Residue replacements in a minibinder directed at a Cytophagales helix-turn-helix protein

The target is a helix-turn-helix protein from Cytophagales, possibly a single domain of it.

Target sequence: MATFGEYLRTERNKKGLNQSDFGQGIGIIMTDISKIENGRKKFPFANLAKLAEFINTDIEKIKNLFVADILVEEAHKYECSDIVFSLAEEQSKYIKNKNVKQGEIIF

Starting binder sequence: SSKEKIYEKILEGFEDVVEALKKDISDAINYIKENGASPKALRNLAKVQRQYKKALKLYKKVKKAGAGADLDEFQKMLDDLLADIRN

A model of the two together, with the target as the first chain:
Amino acid sequence: MATFGEYLRTERNKKGLNQSDFGQGIGIIMTDISKIENGRKKFPFANLAKLAEFINTDIEKIKNLFVADILVEEAHKYECSDIVFSLAEEQSKYIKNKNVKQGEIIF
Amino acid sequence: SSKEKIYEKILEGFEDVVEALKKDISDAINYIKENGASPKALRNLAKVQRQYKKALKLYKKVKKAGAGADLDEFQKMLDDLLADIRN
């Protein structure tokens, strides 16, 4: 699994495009493409739809890769062990189940 | 000073362009190695090499001149360079 920036560079290279031509396709200037690919700048959320269309890829896949990159960055910022991701999965399942039960009671 | 901050930002802009084009050259060479030297791939490599040469020349000029030079001229040079690369 690669970082979002590495994924972006791989998709650009599959097309044989330089950073300027690729950036024109998704609305991002060349120097920002370069910084994003190197992990020095965050890909703008607003451009994910253009990216998905340009590389003919499911927007949900690209959104998950984008958010995964953010989650890893946050975990590393606070020096968490990888256990944090298992806890996050468990918390997500707990919250979903709690909301369904609350909704069933109310409805 | 304000003038020195503007100069450093312009210089950084040129550095960013030069660095991006170096990466484009490397990627274009690797594309040819993996996919063959099609006429389109060769034209793309030649294009980014030409852009790199121009960008490096302009960067060296701005770096040598320092903050005391005409910063409006340097900003225009950077804007024109980016526009040329887009075309």

All structures and binding outcomes described here are computed predictions, and none rests on a measurement.

Mutant 1 carries A20L and is compared with the starting design, which serves as the reference until a mutant improves on it. Binder A20, in helix 1, lies against target M30 and hydrogen bonds through its backbone to target Q19. With A20L introduced, the predicted affinity for the target falls sharply, and the reference is unchanged. No reliable bound arrangement emerges, so the contacts of the leucine are unknown. The helix probably approaches the target too closely here to leave room for a large, branched side chain.

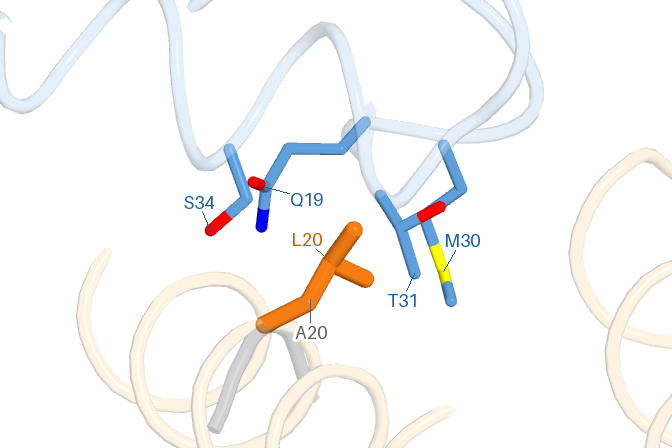
A20L overlaid on the reference pose, with the old side chain in gray, the new one in orange and target Q19, M30, T31 and S34 in blue. Throughout, dashed lines are the polar contacts of just the one model drawn; a bond that most other predictions lack is treated as absent in the text.

Mutant 2 carries Y31Q, further along helix 1, where the tyrosine rests on G16 in a target loop. With this replacement, the binder is predicted to hold the target much more loosely, and the tyrosine stays. The mutant cannot be placed on the target with confidence. Glycine leaves the backbone exposed for a ring or other nonpolar group to cover, and a flexible, polar glutamine may do this poorly.

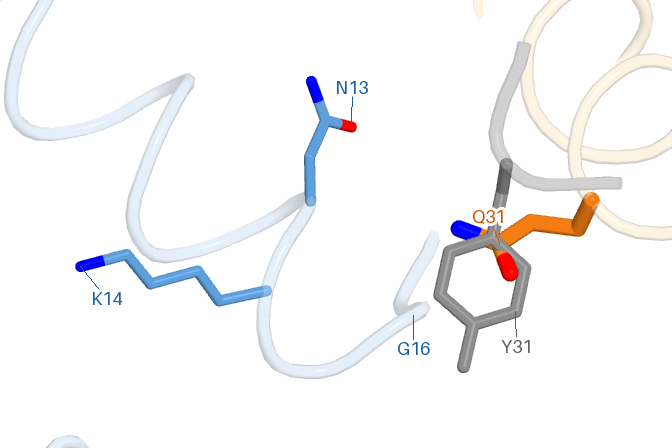
Y31Q with target N13, K14 and G16.

Mutant 3 carries D27V. Binder D27, also in helix 1, forms salt bridges with target R9 and R12 and sits against target N13. The prediction marks D27V as probably a far worse binder, and it is set aside. The complex is too uncertain for new contacts to be assigned. Valine offers the arginines no negative charge, and its branching near the backbone is not ideal in a helix; either could contribute.

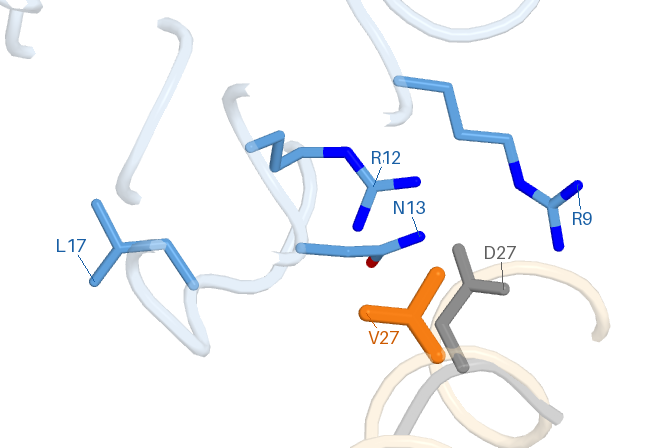
D27V overlaid on the reference pose, with target R9, R12, N13 and L17.

Mutant 4 carries N87Q at the C-terminus of the binder, where the asparagine lies beyond helix 3 and has no persistent contact with the target. As far as predicted binding goes, N87Q is beneficial, and this mutant becomes the reference. The glutamine keeps the amide group on a slightly longer side chain and likewise finds no lasting partner on the target. The contacts do not explain the gain.

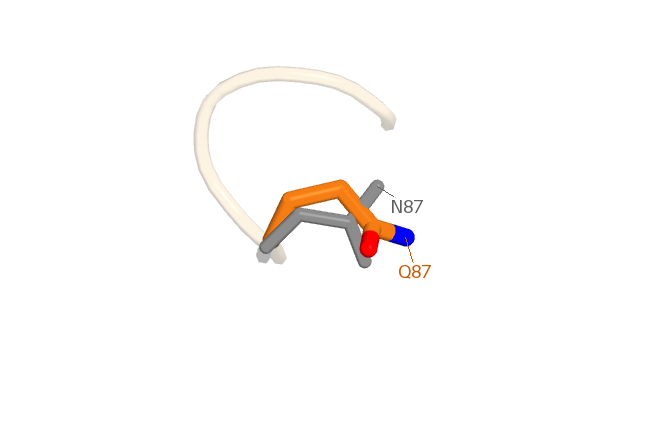
N87Q, with no target residue near enough to be drawn.

Mutant 5 combines K23S and Y31I in helix 1. Binder K23 forms a salt bridge with target E37, hydrogen bonds to target N38 and the backbone of target S34, and lies along target Q19 and R9, close to the positive charge of the latter. Binder Y31 covers target G16. The computed consequence of this pair is that binding holds about level, and neither replacement is carried forward. S23 hydrogen bonds to target R9, while I31 only grazes target N13 and G16. Elsewhere, binder A20 and D24 each give up a hydrogen bond to target Q19, and binder V48 parts from target N18. Relief of the repulsion with R9 may offset these losses, although the effects of the replacements cannot be separated. An aromatic ring at position 31 appears dispensable, at least alongside S23.

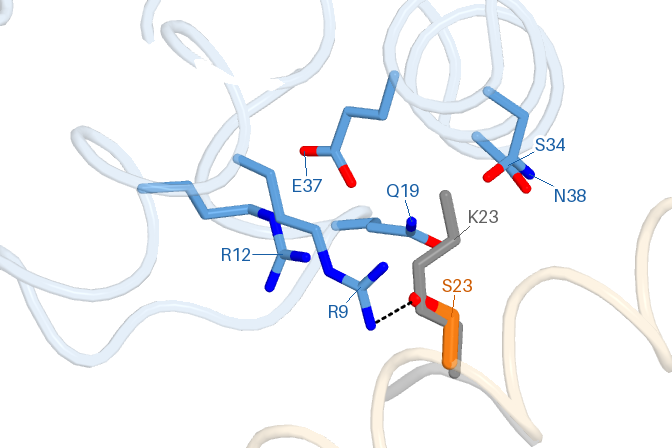
K23S with target R9, R12, Q19, S34, E37 and N38.

Mutant 6 combines D27W and L82G. In the reference, binder D27 pairs with target R9 and R12, touches target N13 and lies near the like charge of target E37. Binder L82, in helix 3, only brushes target M30 and T31. With both replacements introduced, the modelled affinity drops steeply, and the reference stands. No dependable complex is obtained. Tryptophan puts a bulky neutral ring in place of a charge, while glycine removes a hydrophobic side chain and tends to loosen helices, so either or both could be responsible.

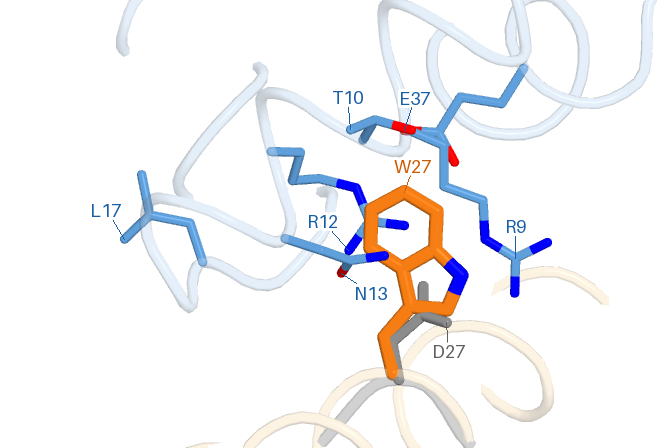
D27W overlaid on the reference pose, with target R9, T10, R12, N13, L17 and E37.

Mutant 7 carries I85L in helix 3, where the isoleucine leans on target M30. On this binder, I85L is predicted to give looser binding, and it is not kept. L85 still meets M30 and shows a backbone hydrogen bond to target S20, so the contacts alone do not account for the decline. The two side chains are isomers, and the branching of isoleucine may simply fit better against the methionine or within the binder.

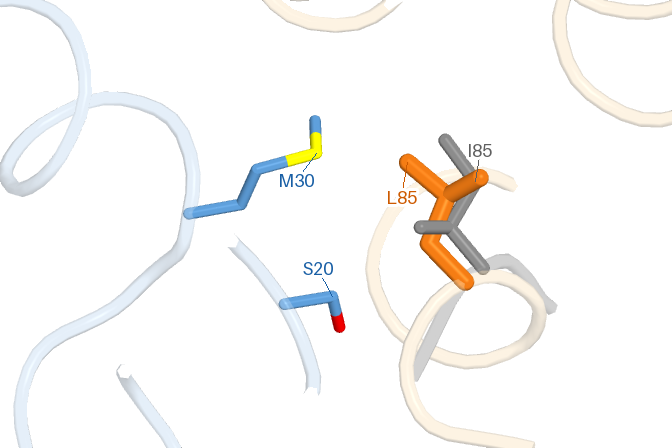
I85L with target S20 and M30.

Mutant 8 carries D27R, replacing the aspartate that bridges to target R9 and R12 near target N13 and E37. By computation, D27R is probably a much worse binder, and the aspartate is retained. The mutant has no well-defined position on the target. An arginine could in principle pair with E37, but its length and its repulsion by R9 and R12 likely outweigh that possibility.

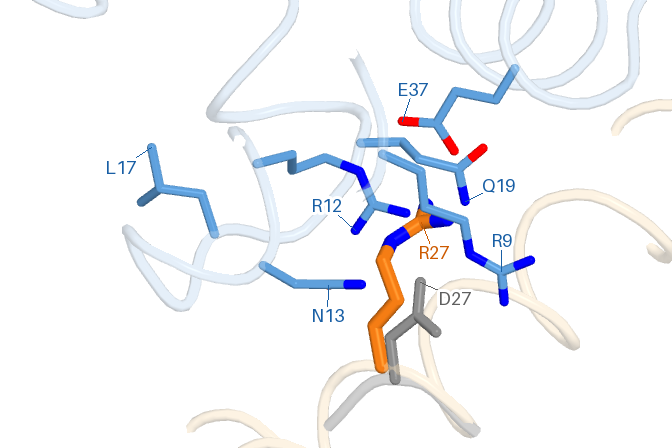
D27R overlaid on the reference pose, with target R9, R12, N13, L17, Q19 and E37.

Mutant 9 carries L82A alone, shortening the helix 3 leucine that makes only marginal contact with target M30 and T31. As far as binding the target goes, L82A is expected to be strongly detrimental, and it is discarded. No trustworthy binding mode is found. The slight target contacts of L82 hardly explain so large an effect, which suggests that the leucine helps hold the binder's helices in place. By the same reasoning, L82G may have contributed to the outcome of mutant 6.

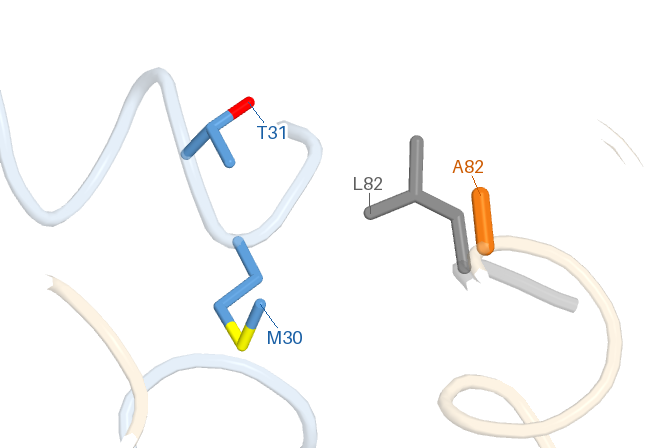
L82A with target M30 and T31.

Mutant 10 carries Y31Q again, now on the reference containing Q87, in which the tyrosine still lies over target G16. The predicted consequence is that binding worsens greatly, and the reference remains. As with mutant 2, the bound structure is unresolved. Since isoleucine is tolerated here in the paired replacement of mutant 5, nonpolar character may matter more than the ring itself.

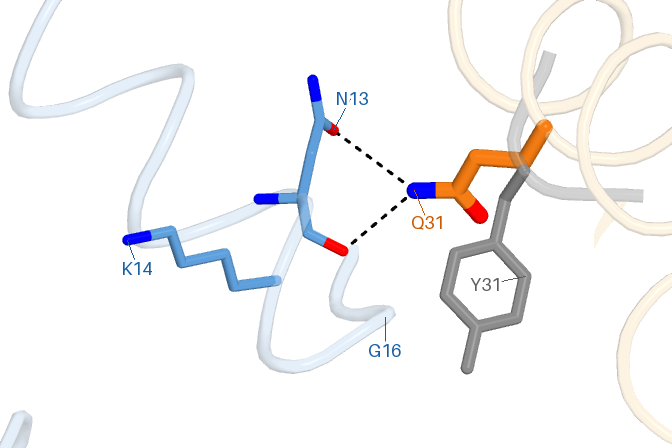
Y31Q beside target N13, K14 and G16.

Mutant 11 carries A67P, in the binder loop between helices 2 and 3, where the alanine makes no sustained contact with the target. With A67P introduced, the predicted affinity rises, and the reference now contains both N87Q and A67P. The proline does not engage the target either, so the interface offers no direct explanation. Proline restricts backbone motion and may steady the loop and the helices it connects.

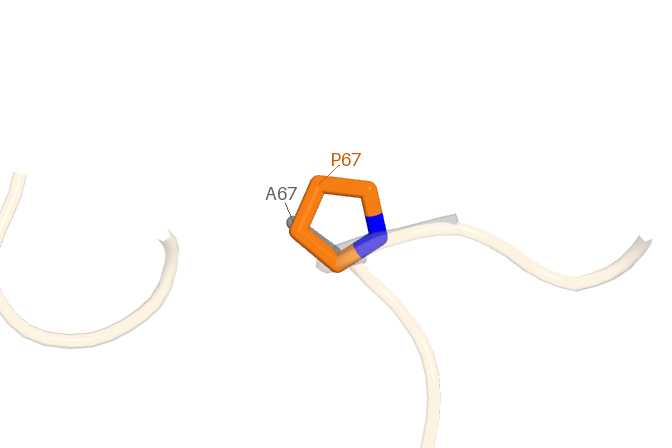
A67P, with no target residue close enough to appear.

Mutant 12 carries D24N in helix 1. Binder D24 forms a salt bridge with target R12, nestles against target N18 and Q19, and hydrogen bonds to both the backbone and the side chain of Q19. With this replacement, the binder is modelled as binding far more loosely, and D24 stays. No credible placement on the target results. Asparagine is nearly the same size and shape as aspartate, which points to the negative charge facing R12 as the likely requirement.

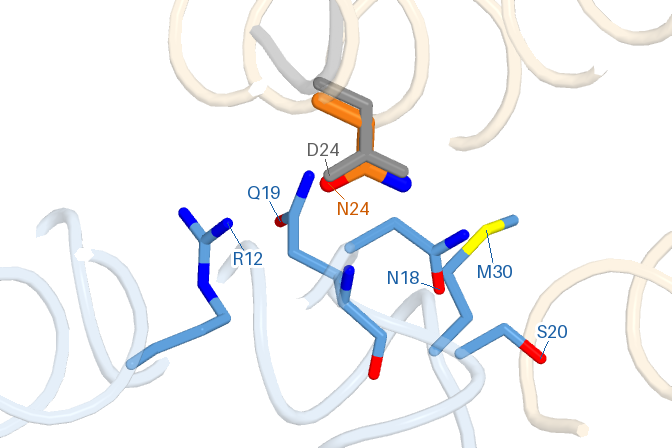
D24N overlaid on the reference pose, with target R12, N18, Q19, S20 and M30.

Mutant 13 combines K23Q and R86A. Binder K23 has polar contacts with target S34, E37 and N38 and lies against target Q19 and the like-charged R9. Binder R86, at the end of helix 3, rests on target Q24 and hydrogen bonds to it through the backbone. The prediction marks this mutant as probably a better binder, and it becomes the reference. Q23 gives up the other partners of the lysine but stays against R9 and now hydrogen bonds to it, while binder D27 loses its salt bridge with R9. A86 keeps the backbone bond to Q24, which needs no long side chain. Exchanging charge repulsion for a hydrogen bond at R9 is a plausible source of the gain, but neither replacement is tested alone.

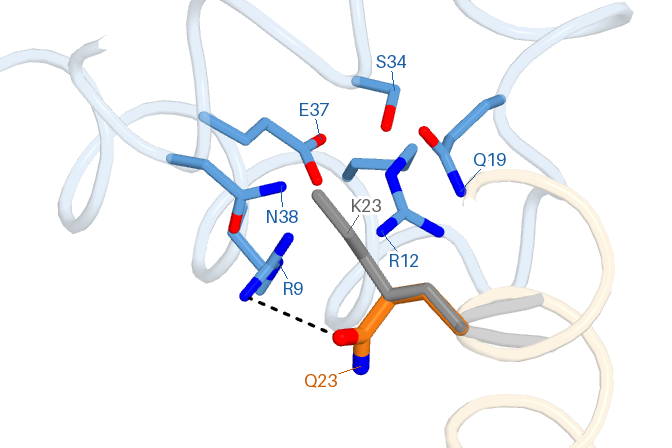
K23Q with target R9, R12, Q19, S34, E37 and N38.

Mutant 14 carries A20E, at the helix 1 alanine that continues to sit against target M30. For predicted binding, A20E is severely detrimental, and it is not adopted. The contacts of the glutamate cannot be established because the complex is uncertain. Nonpolar leucine and charged glutamate fare similarly here, so lack of space is the simplest shared explanation, perhaps compounded by burial of a charge beside the methionine.

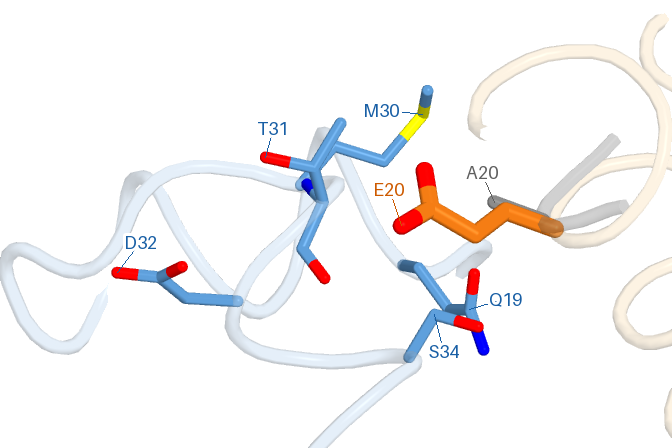
A20E with target Q19, M30, T31, D32 and S34.

Mutant 15 combines D24N and A86M. Binder D24 engages target R12, N18 and Q19 as before, and binder A86 has its backbone hydrogen bond to target Q24. The computed consequence is that binding worsens markedly, and both replacements are dropped. N24 preserves the packing against N18 and Q19 and the hydrogen bonds to Q19 but lacks the salt bridge with R12, and M86 adds no contact. Binder Q23 shifts its hydrogen bond from target R9 to target N38, and binder D27 regains its salt bridge with R9. In light of mutant 12, the missing charge at position 24 is probably sufficient to explain the loss.

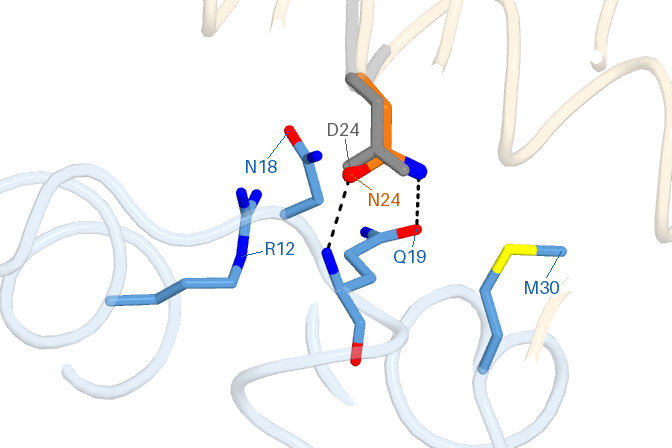
D24N with target R12, N18, Q19 and M30.

Mutant 16 carries D27E. In the present reference, binder D27 pairs with target R12 and touches target N13. With D27E introduced, the expected affinity falls a long way, and the reference is kept. E27 forms salt bridges with both target R9 and R12, but it leaves N13 and approaches the negative charge of target E37. Binder Q23 loses its hydrogen bond to R9, and binder D24 and Y31 no longer lie snugly against target Q19 and G16, respectively. Charge alone is evidently not enough, and the longer side chain may push helix 1 out of its close fit.

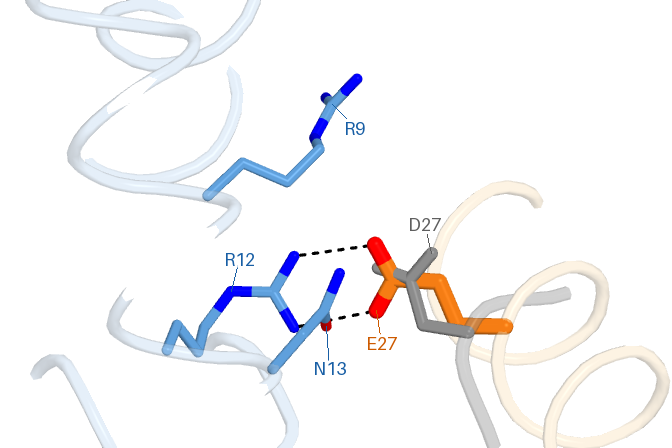
D27E with target R9, R12 and N13.

Mutant 17 combines V17I and D24N in helix 1. Binder V17 contacts target M30, and binder D24 engages target R12, N18 and Q19. On this binder, the pair is predicted to loosen binding, and it is not carried forward. I17 still meets M30, and N24 again keeps the contacts with N18 and Q19 while losing the salt bridge with R12. Target R9 trades its hydrogen bond with binder Q23 for a salt bridge with binder D27. The decline is milder than in the other D24N mutants, so isoleucine may compensate in part, but those designs also differ elsewhere and V17I is not tested alone.

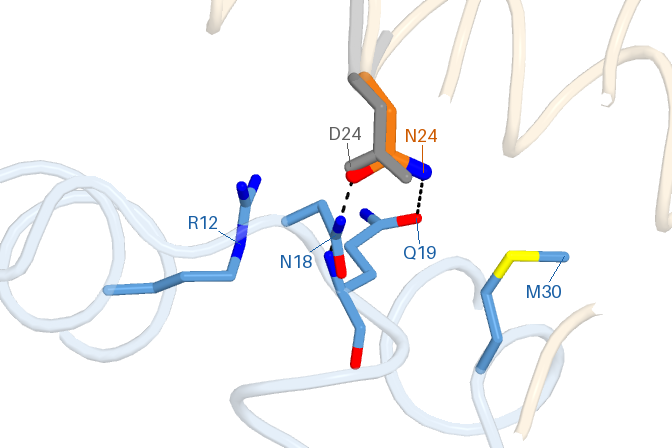
D24N beside target R12, N18, Q19 and M30.

The best design overall is mutant 13, which carries K23Q, A67P, R86A and N87Q. It is predicted to bind far better than the starting design, and its interface is modelled with confidence.

Final binder sequence: SSKEKIYEKILEGFEDVVEALKQDISDAINYIKENGASPKALRNLAKVQRQYKKALKLYKKVKKAGPGADLDEFQKMLDDLLADIAQ

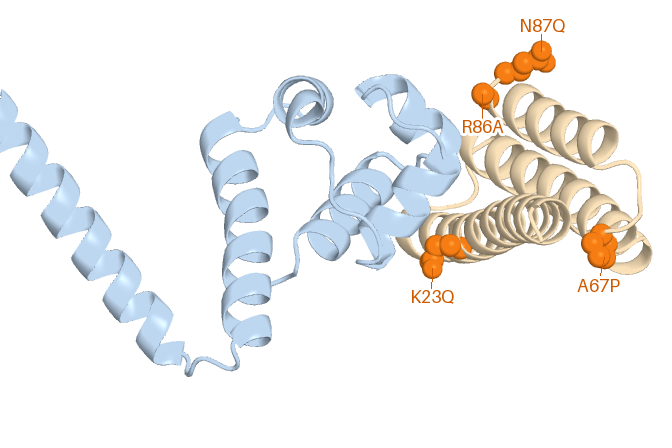
The whole final complex, with the target in pale blue, the binder in pale orange and the side chains that differ from the start as orange spheres.

The predictions favor a binder whose helix 1 presents short acidic side chains to target R12. Aspartate is preferred at position 24, where it also hydrogen bonds to target Q19, and at position 27, where it also touches target N13. Around target M30, the favored design places a nonpolar patch of binder V17, A20, L21 and I85, with a small residue at 20 and isoleucine rather than leucine at 85. Binder Y31 covers target G16, and a neutral hydrogen-bonding residue at 23 appears to suit target R9, although that evidence comes only from paired replacements. The final model also has salt bridges from binder D16, E19 and K47 to target K35, R40 and D21, respectively, and contacts from binder N44 and V48 to target N18, none of which is probed by replacement.

The predictions argue against enlarging A20, neutralizing D24, changing the charge or length of D27, placing glutamine at 31 and trimming L82, even though that leucine scarcely reaches the target. They accept alanine at 86 alongside Q23, and they favor proline at 67 and glutamine at 87 for reasons that direct contacts with the target do not reveal.